Scientist: The target is an Lrp/AsnC ligand binding domain-containing protein from an unclassified Mesorhizobium: MGGIISIRVEVVLDRHRLEDQRHFETAIQQIQENLDCWAIGGRIDYLMRVSSPSMAAYQDFMEELLQAGLGIEQYYSL

The starting binder is a nanobody: EVQLQASGGGLVQAGGSLRLSCAASGRTSSIKVMAWFRQAPGKEREFVTAISLRLGLTSYTDSVKGRFTISRDNAKNTVYLEMNSLKPEDTAVYYCATSRNAGIFSDYIRRKADYWGQGTQVTVSS

Modelled complex:
Amino acid sequence: MGGIISIRVEVVLDRHRLEDQRHFETAIQQIQENLDCWAIGGRIDYLMRVSSPSMAAYQDFMEELLQAGLGIEQYYSL
Amino acid sequence: EVQLQASGGGLVQAGGSLRLSCAASGRTSSIKVMAWFRQAPGKEREFVTAISLRLGLTSYTDSVKGRFTISRDNAKNTVYLEMNSLKPEDTAVYYCATSRNAGIFSDYIRRKADYWGQGTQVTVSS
């Protein structure tokens, strides 16, 4: 029943100083789960791609990521 | 309740290495973060490093970046602190701590830590 799903996530940081961006990027690079991240610009700071075995697992992962203190103000799952 | 057992401290010369372990037992399923703090004589306890057990995210205080590495073995409910290029300033009692909250930075963990170990002494001679 399980396959791997891929969710695109738009991320907005609460602060946009260079050190805040580097802080987020450094932390994201340490995550060992299937996660890719690209800086974009404008209203959205980053696009991520999260590979997950299910929507429930994806939601649990994102909830924990949000709580980790990386400066995420909002995210939008596509 | 959670019990934490820290071990691996000792006496080492400057430039040397040590590996600390912190094993958690008891009701460990709620633990989201494990951290190391240290307290030198006459100073307040300070944050050293933390790791998120699920995410693998790490944070380090500036003075140990590049020299210390935290890692986890979730099957054993244990975290390790590899300390390299040790300096006399690293001399302290090292304490491990746990948190049920996912925040991994010093302000968050200081306020949210649930359990603390007894500590293990690290002494770095010049």

Numbering runs sequentially along each chain, with no antibody scheme. What is the site like?

Colleague: The structures and binding effects here all come from prediction rather than measurement. The site is mostly helical, with exposed hydrophobic residues beside acidic ones. In the binder's CDR2, L55 rests against target F61, E64 and L65, and L57 against A27, I31 and L70. Binder R54 lies along D60, F61 and E64 and forms a salt bridge with E33, while T58 hydrogen-bonds to Q30. K32, in CDR1, pairs with target E64. In CDR3, G103 and I104 make backbone hydrogen bonds to target Q67 and A68, and F105 contacts H23, G69 and L70.

Scientist: How does S99D change binding to the target?

Colleague: It is predicted to boost binding, so it is kept. Neither side chain at this CDR3 position holds a target contact, but binder F105 gains a backbone hydrogen bond to target A68. Aspartate may act indirectly, by shaping the loop.

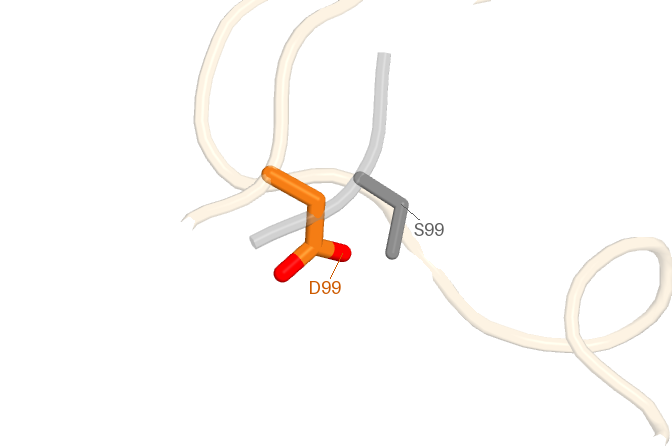
S99D, with no target residue near enough to draw; close-ups show old side chains in gray, new ones in orange and target residues in blue. Only one of the repeated predictions is pictured each time, with dashes for its possible hydrogen bonds; the text goes by what most predictions agree on, which may be fewer bonds.

Scientist: Do F105K and S106R together improve affinity?

Colleague: No, predicted affinity drops sharply, and no reliable binding arrangement emerges. Both sit in CDR3, where S106 has no stable contact. Replacing the ring that covers target H23, G69 and L70 with a charged chain is the likelier cause, though the changes are not separated.

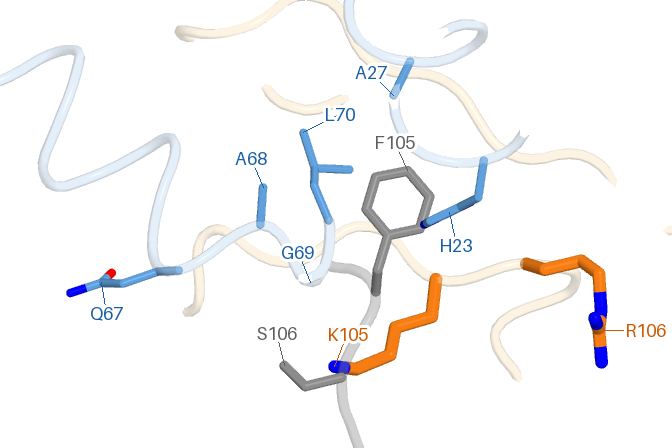
F105K and S106R, with target H23, A27, Q67, A68, G69 and L70.

Scientist: Is the G103D variant better, worse or a tie?

Colleague: Better, by prediction, and it is carried forward. Glycine's backbone bond to target Q67 gives way to aspartate lying against A68 and G69. Binder I104 and F105 lose their backbone bonds to A68, while L57 picks up L70. The new fit apparently outweighs those hydrogen bonds.

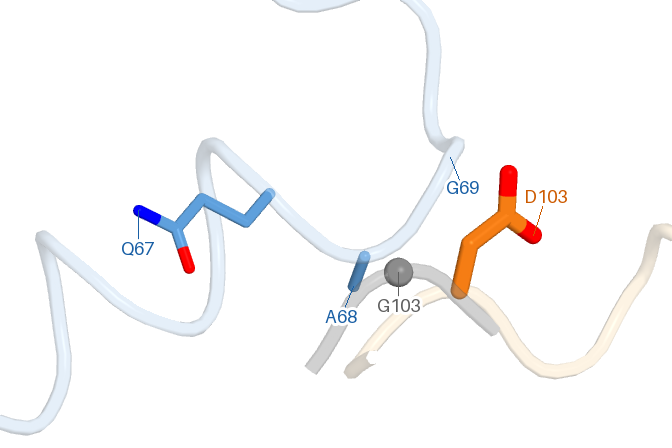
G103D, with target Q67, A68 and G69.

Scientist: Is combining S30D and M34R deleterious?

Colleague: No, it is predicted to be about neutral. Neither CDR1 position engages the target consistently, before or after, so the new charges have no evident partner. The pair is not kept.

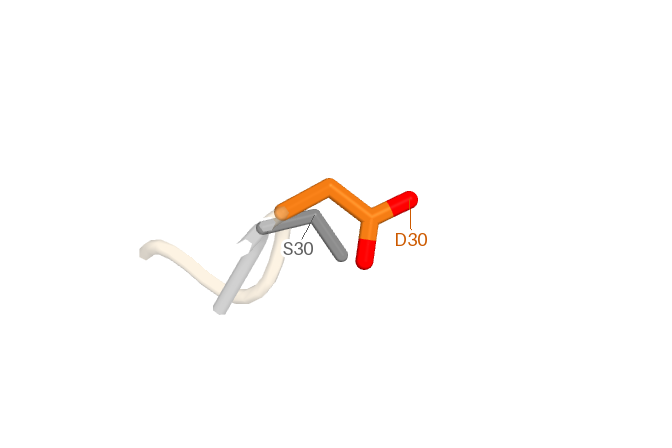
S30D, with no target residue near enough to draw.

Scientist: Would D103E make binding worse or better?

Colleague: Worse, in the prediction. The charge is unchanged, but the longer glutamate gives up target A68 and G69, and binder L57 loses L70. The backbone bonds to Q67 and A68 return, and F105 reaches A27, without compensating. Aspartate's length seems to suit this spot, and it stays.

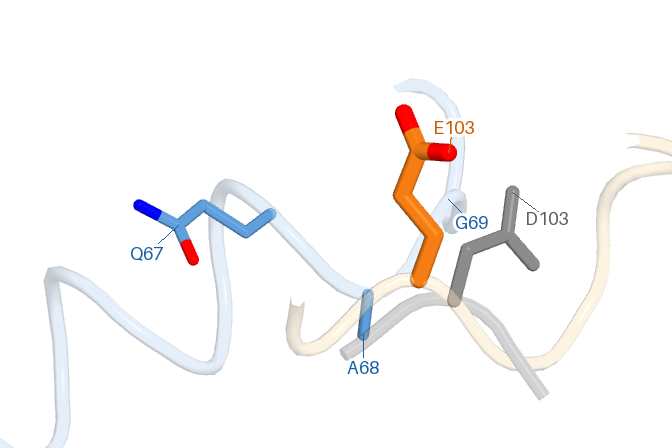
D103E, with target Q67, A68 and G69.

Scientist: Would a variant with M34R, L55F and L57I outcompete the best design so far?

Colleague: Yes, it is expected to, and all three are kept. F55 retains leucine's contacts with target F61, E64 and L65 and adds I31 and A68, plausibly because a ring covers more of this hydrophobic patch. I57 keeps A27, I31 and L70 but drops Q30. R34 has no lasting contact, and binder F105 trades L70 for G69. This variant cannot apportion the credit.

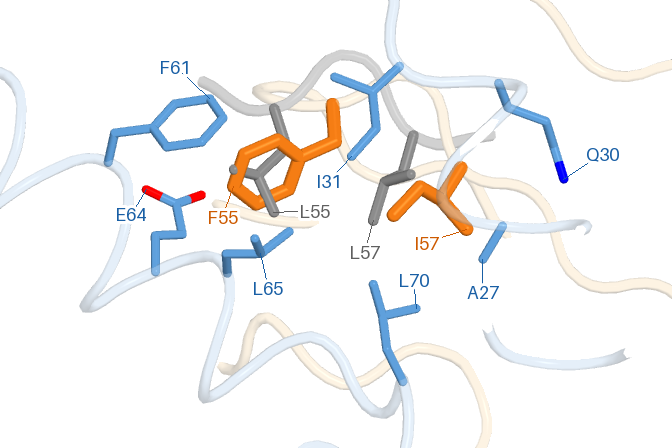
L55F and L57I, with target A27, Q30, I31, F61, E64, L65 and L70.

Scientist: What do N101G and I109F do to binding?

Colleague: They boost predicted binding and are both kept. In CDR3, N101 only grazes target Q67, and glycine loses even that. Position 109 has no stable contact either way. The contacts don't explain the gain.

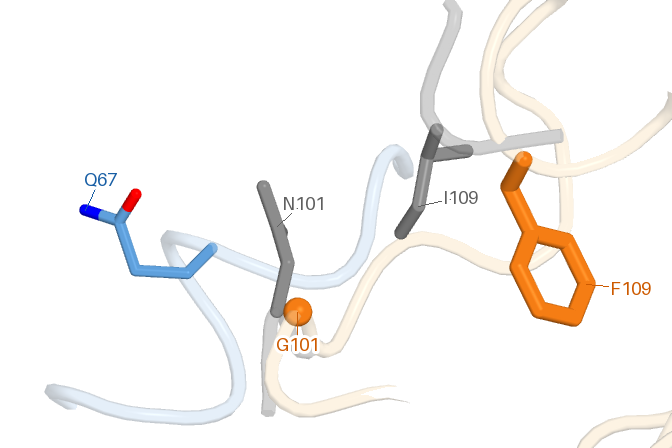
N101G and I109F, with target Q67.

Scientist: Does F105L improve affinity?

Colleague: No, computed affinity falls steeply, so phenylalanine stays. Both residues touch target H23, so the contacts alone don't account for it. A flat aromatic ring may fit against histidine in a way that branched leucine cannot.

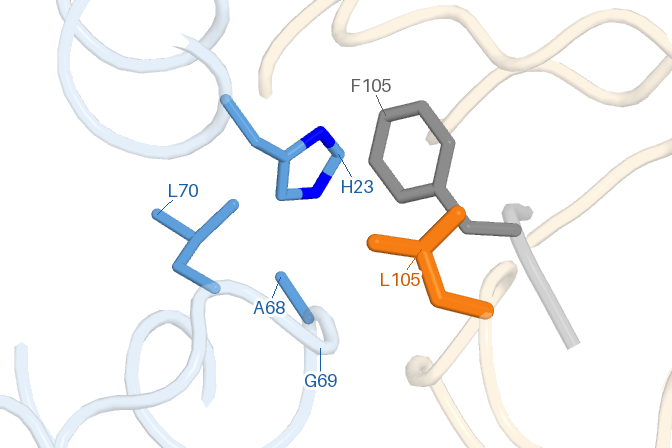
F105L, with target H23, A68, G69 and L70.

Scientist: Better, worse or a tie for Y108R with R111Q?

Colleague: Better, as modelled, and this becomes the best design so far. Neither CDR3 position makes a consistent target contact, before or after. Moving a positive charge along the loop might alter its shape, but that is conjecture.

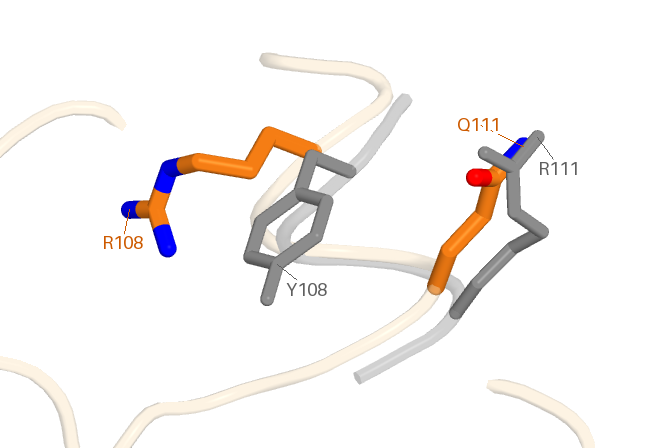
Y108R and R111Q, with no target residue near enough to draw.

Scientist: Is R54L with F55M deleterious?

Colleague: Yes, severely so in the prediction. By now, binder R54 forms salt bridges with target D60 and E64, hydrogen-bonds to the D60 backbone and lies against F61. Leucine merely touches E64. Methionine misses phenylalanine's contacts with I31 and A68, and smaller shifts occur elsewhere. Lost charge pairing and reduced hydrophobic coverage could both contribute. Neither change is kept.

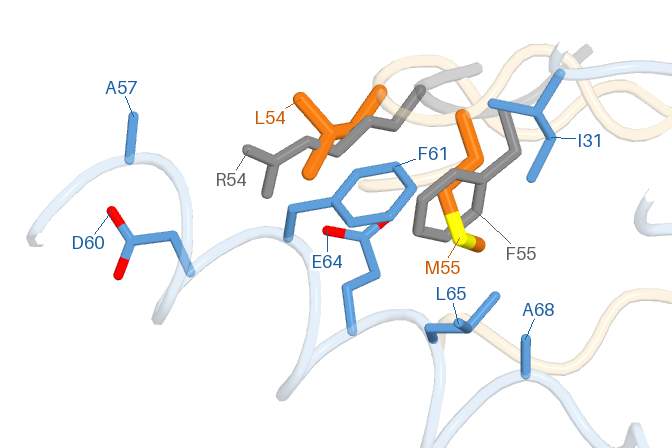
R54L and F55M, with target I31, D60, F61, E64, L65 and A68.

Scientist: Would R54L, D103V and I104F together make binding worse or better?

Colleague: Much worse, by prediction. The binder settles in a different position. L54 only brushes target L18, V103 leaves A68 and G69 for a patch around C37 and W38, and F104 lies against I28, Q29, L35 and D36, whereas I104 just skims A68. Fresh contacts elsewhere apparently cannot replace the original fit, so the variant is dropped.

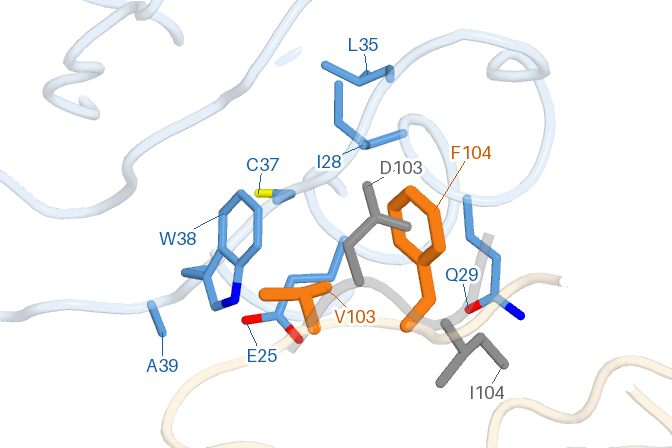
D103V and I104F, with the old binder laid onto the new pose, near target E25, I28, Q29, L35, C37, W38 and A39.

Scientist: Would R54H with F55Y outcompete the best design so far?

Colleague: No, it is expected to lose badly, and it has no dependable placement on the target. Histidine is shorter than arginine and mostly uncharged, a poor partner for target D60 and E64. Tyrosine brings a hydroxyl to a hydrophobic patch. Either could be responsible.

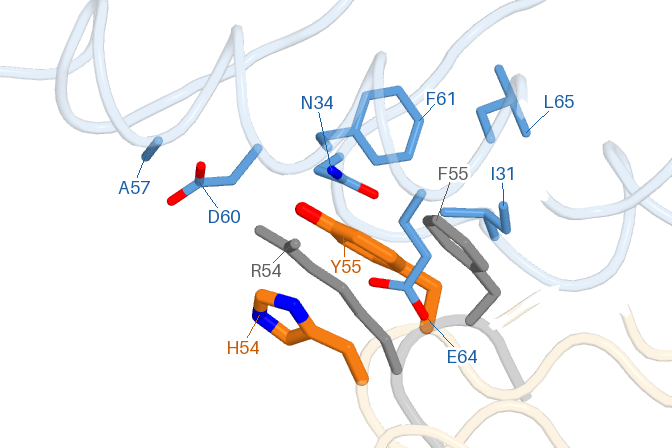
R54H and F55Y, with target I31, D60, F61, E64 and L65.

Scientist: How does T58I change binding?

Colleague: It leaves predicted binding about as is. This CDR2 position loses its side-chain hydrogen bond to target Q30 but keeps the backbone one, suggesting the hydroxyl contributes little. Threonine is retained.

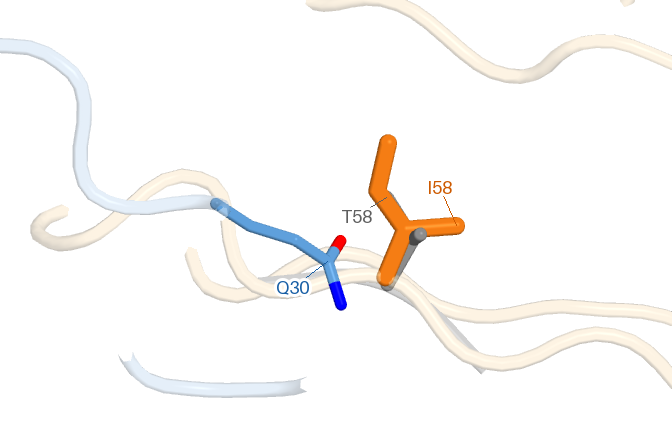
T58I, with target Q30.

Scientist: Does F105L improve affinity now that R108 and Q111 are present?

Colleague: No, predicted affinity again drops sharply. Leucine keeps target H23 but loses G69, and binder R54 loses its bond to the D60 backbone. The ring may help seat the whole binder, and it stays.

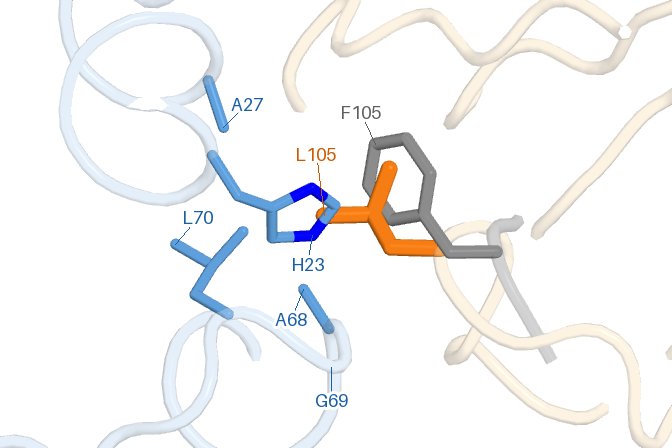
F105L, with target H23, A27, A68, G69 and L70.

Scientist: Is F55L better, worse or a tie?

Colleague: Worse, as computed. Restoring leucine gives up target I31 and A68. Binder R54 also loses its salt bridge and backbone bond with D60, and F105 loses G69. This isolates position 55, supporting the idea that phenylalanine contributes to the earlier three-change gain. It remains in place.

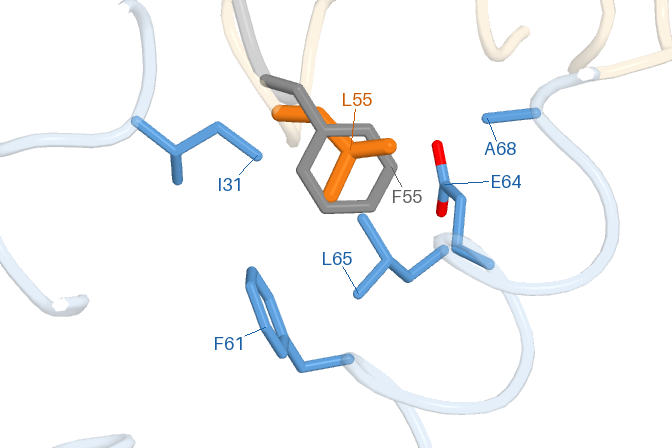
F55L, with target I31, F61, E64, L65 and A68.

Scientist: Is D103E with I104F deleterious?

Colleague: Yes, strongly, in the prediction. Glutamate moves off target A68 and G69 onto Q67, and F104 only grazes Q67. Binder F55 loses A68, and R54 its bond to the D60 backbone. D103E is unfavorable alone in an earlier design, and the bulkier neighbor may add to that. Neither is kept.

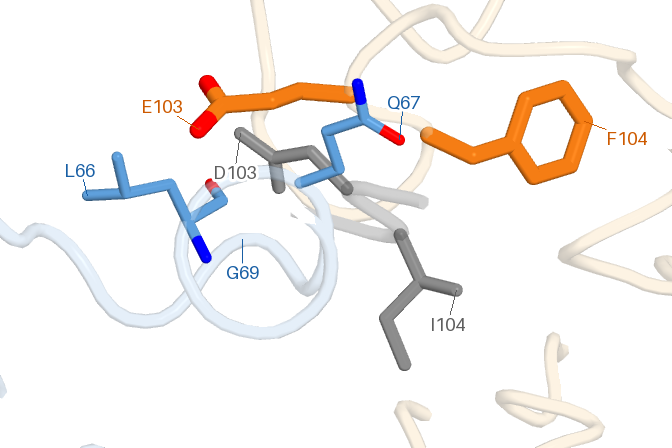
D103E and I104F, with the old binder laid onto the new pose, near target L66, Q67 and G69.

Scientist: Would R54N with T58I make binding worse or better?

Colleague: Far worse, by prediction, with no trustworthy bound arrangement. Since T58I alone is about neutral, R54N is the probable cause. Asparagine can hydrogen-bond, but lacks the reach and charge to pair with target D60 and E64.

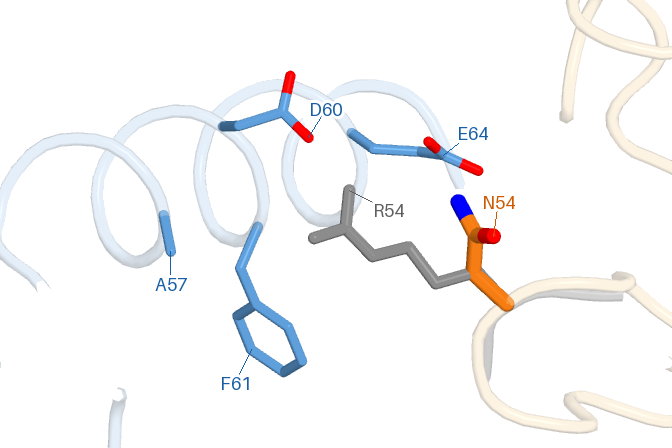
R54N, with the variant laid onto the earlier design's pose, near target A57, D60, F61 and E64.

Scientist: Would R54I with T58S outcompete the best design so far?

Colleague: No, it is expected to lose heavily, and its placement is again uncertain. Serine retains a hydroxyl that could serve target Q30, whereas isoleucine cannot form salt bridges. That points to the missing arginine, though neither change appears alone.

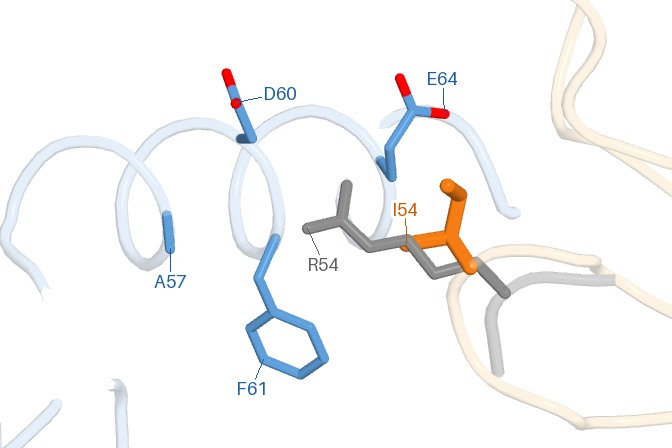
R54I, with target A57, D60, F61 and E64.

Scientist: Which design is best overall?

Colleague: The one carrying M34R, L55F, L57I, S99D, N101G, G103D, Y108R, I109F and R111Q. It is predicted to bind far better than the start, with a confidently modelled interface: EVQLQASGGGLVQAGGSLRLSCAASGRTSSIKVRAWFRQAPGKEREFVTAISLRFGITSYTDSVKGRFTISRDNAKNTVYLEMNSLKPEDTAVYYCATDRGADIFSDRFRQKADYWGQGTQVTVSS

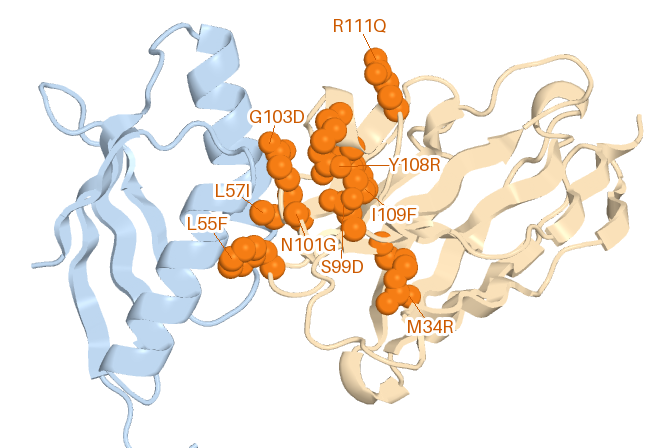
The final complex, with the target pale blue, the binder pale orange and side chains that differ from the start as orange spheres.

Scientist: What does this target want from a binder?

Colleague: The predictions favor a long, positive side chain at binder position 54, where arginine pairs with target D60 and E64, alongside K32 on E64. They favor phenylalanine at 55, spanning I31, F61, L65 and A68, and an aliphatic residue at 57 against A27, I31 and L70. In CDR3, they favor a short aspartate at 103 against A68 and G69, and phenylalanine at 105 against H23 and G69. Position 58 keeps its backbone bond to Q30 with either threonine or isoleucine, and CDR3 residues outside the interface can also matter, for unclear reasons.

They argue against shrinking either ring to leucine, lengthening D103, or replacing R54: every variant lacking that arginine is predicted to bind far worse, though each carries at least one other change.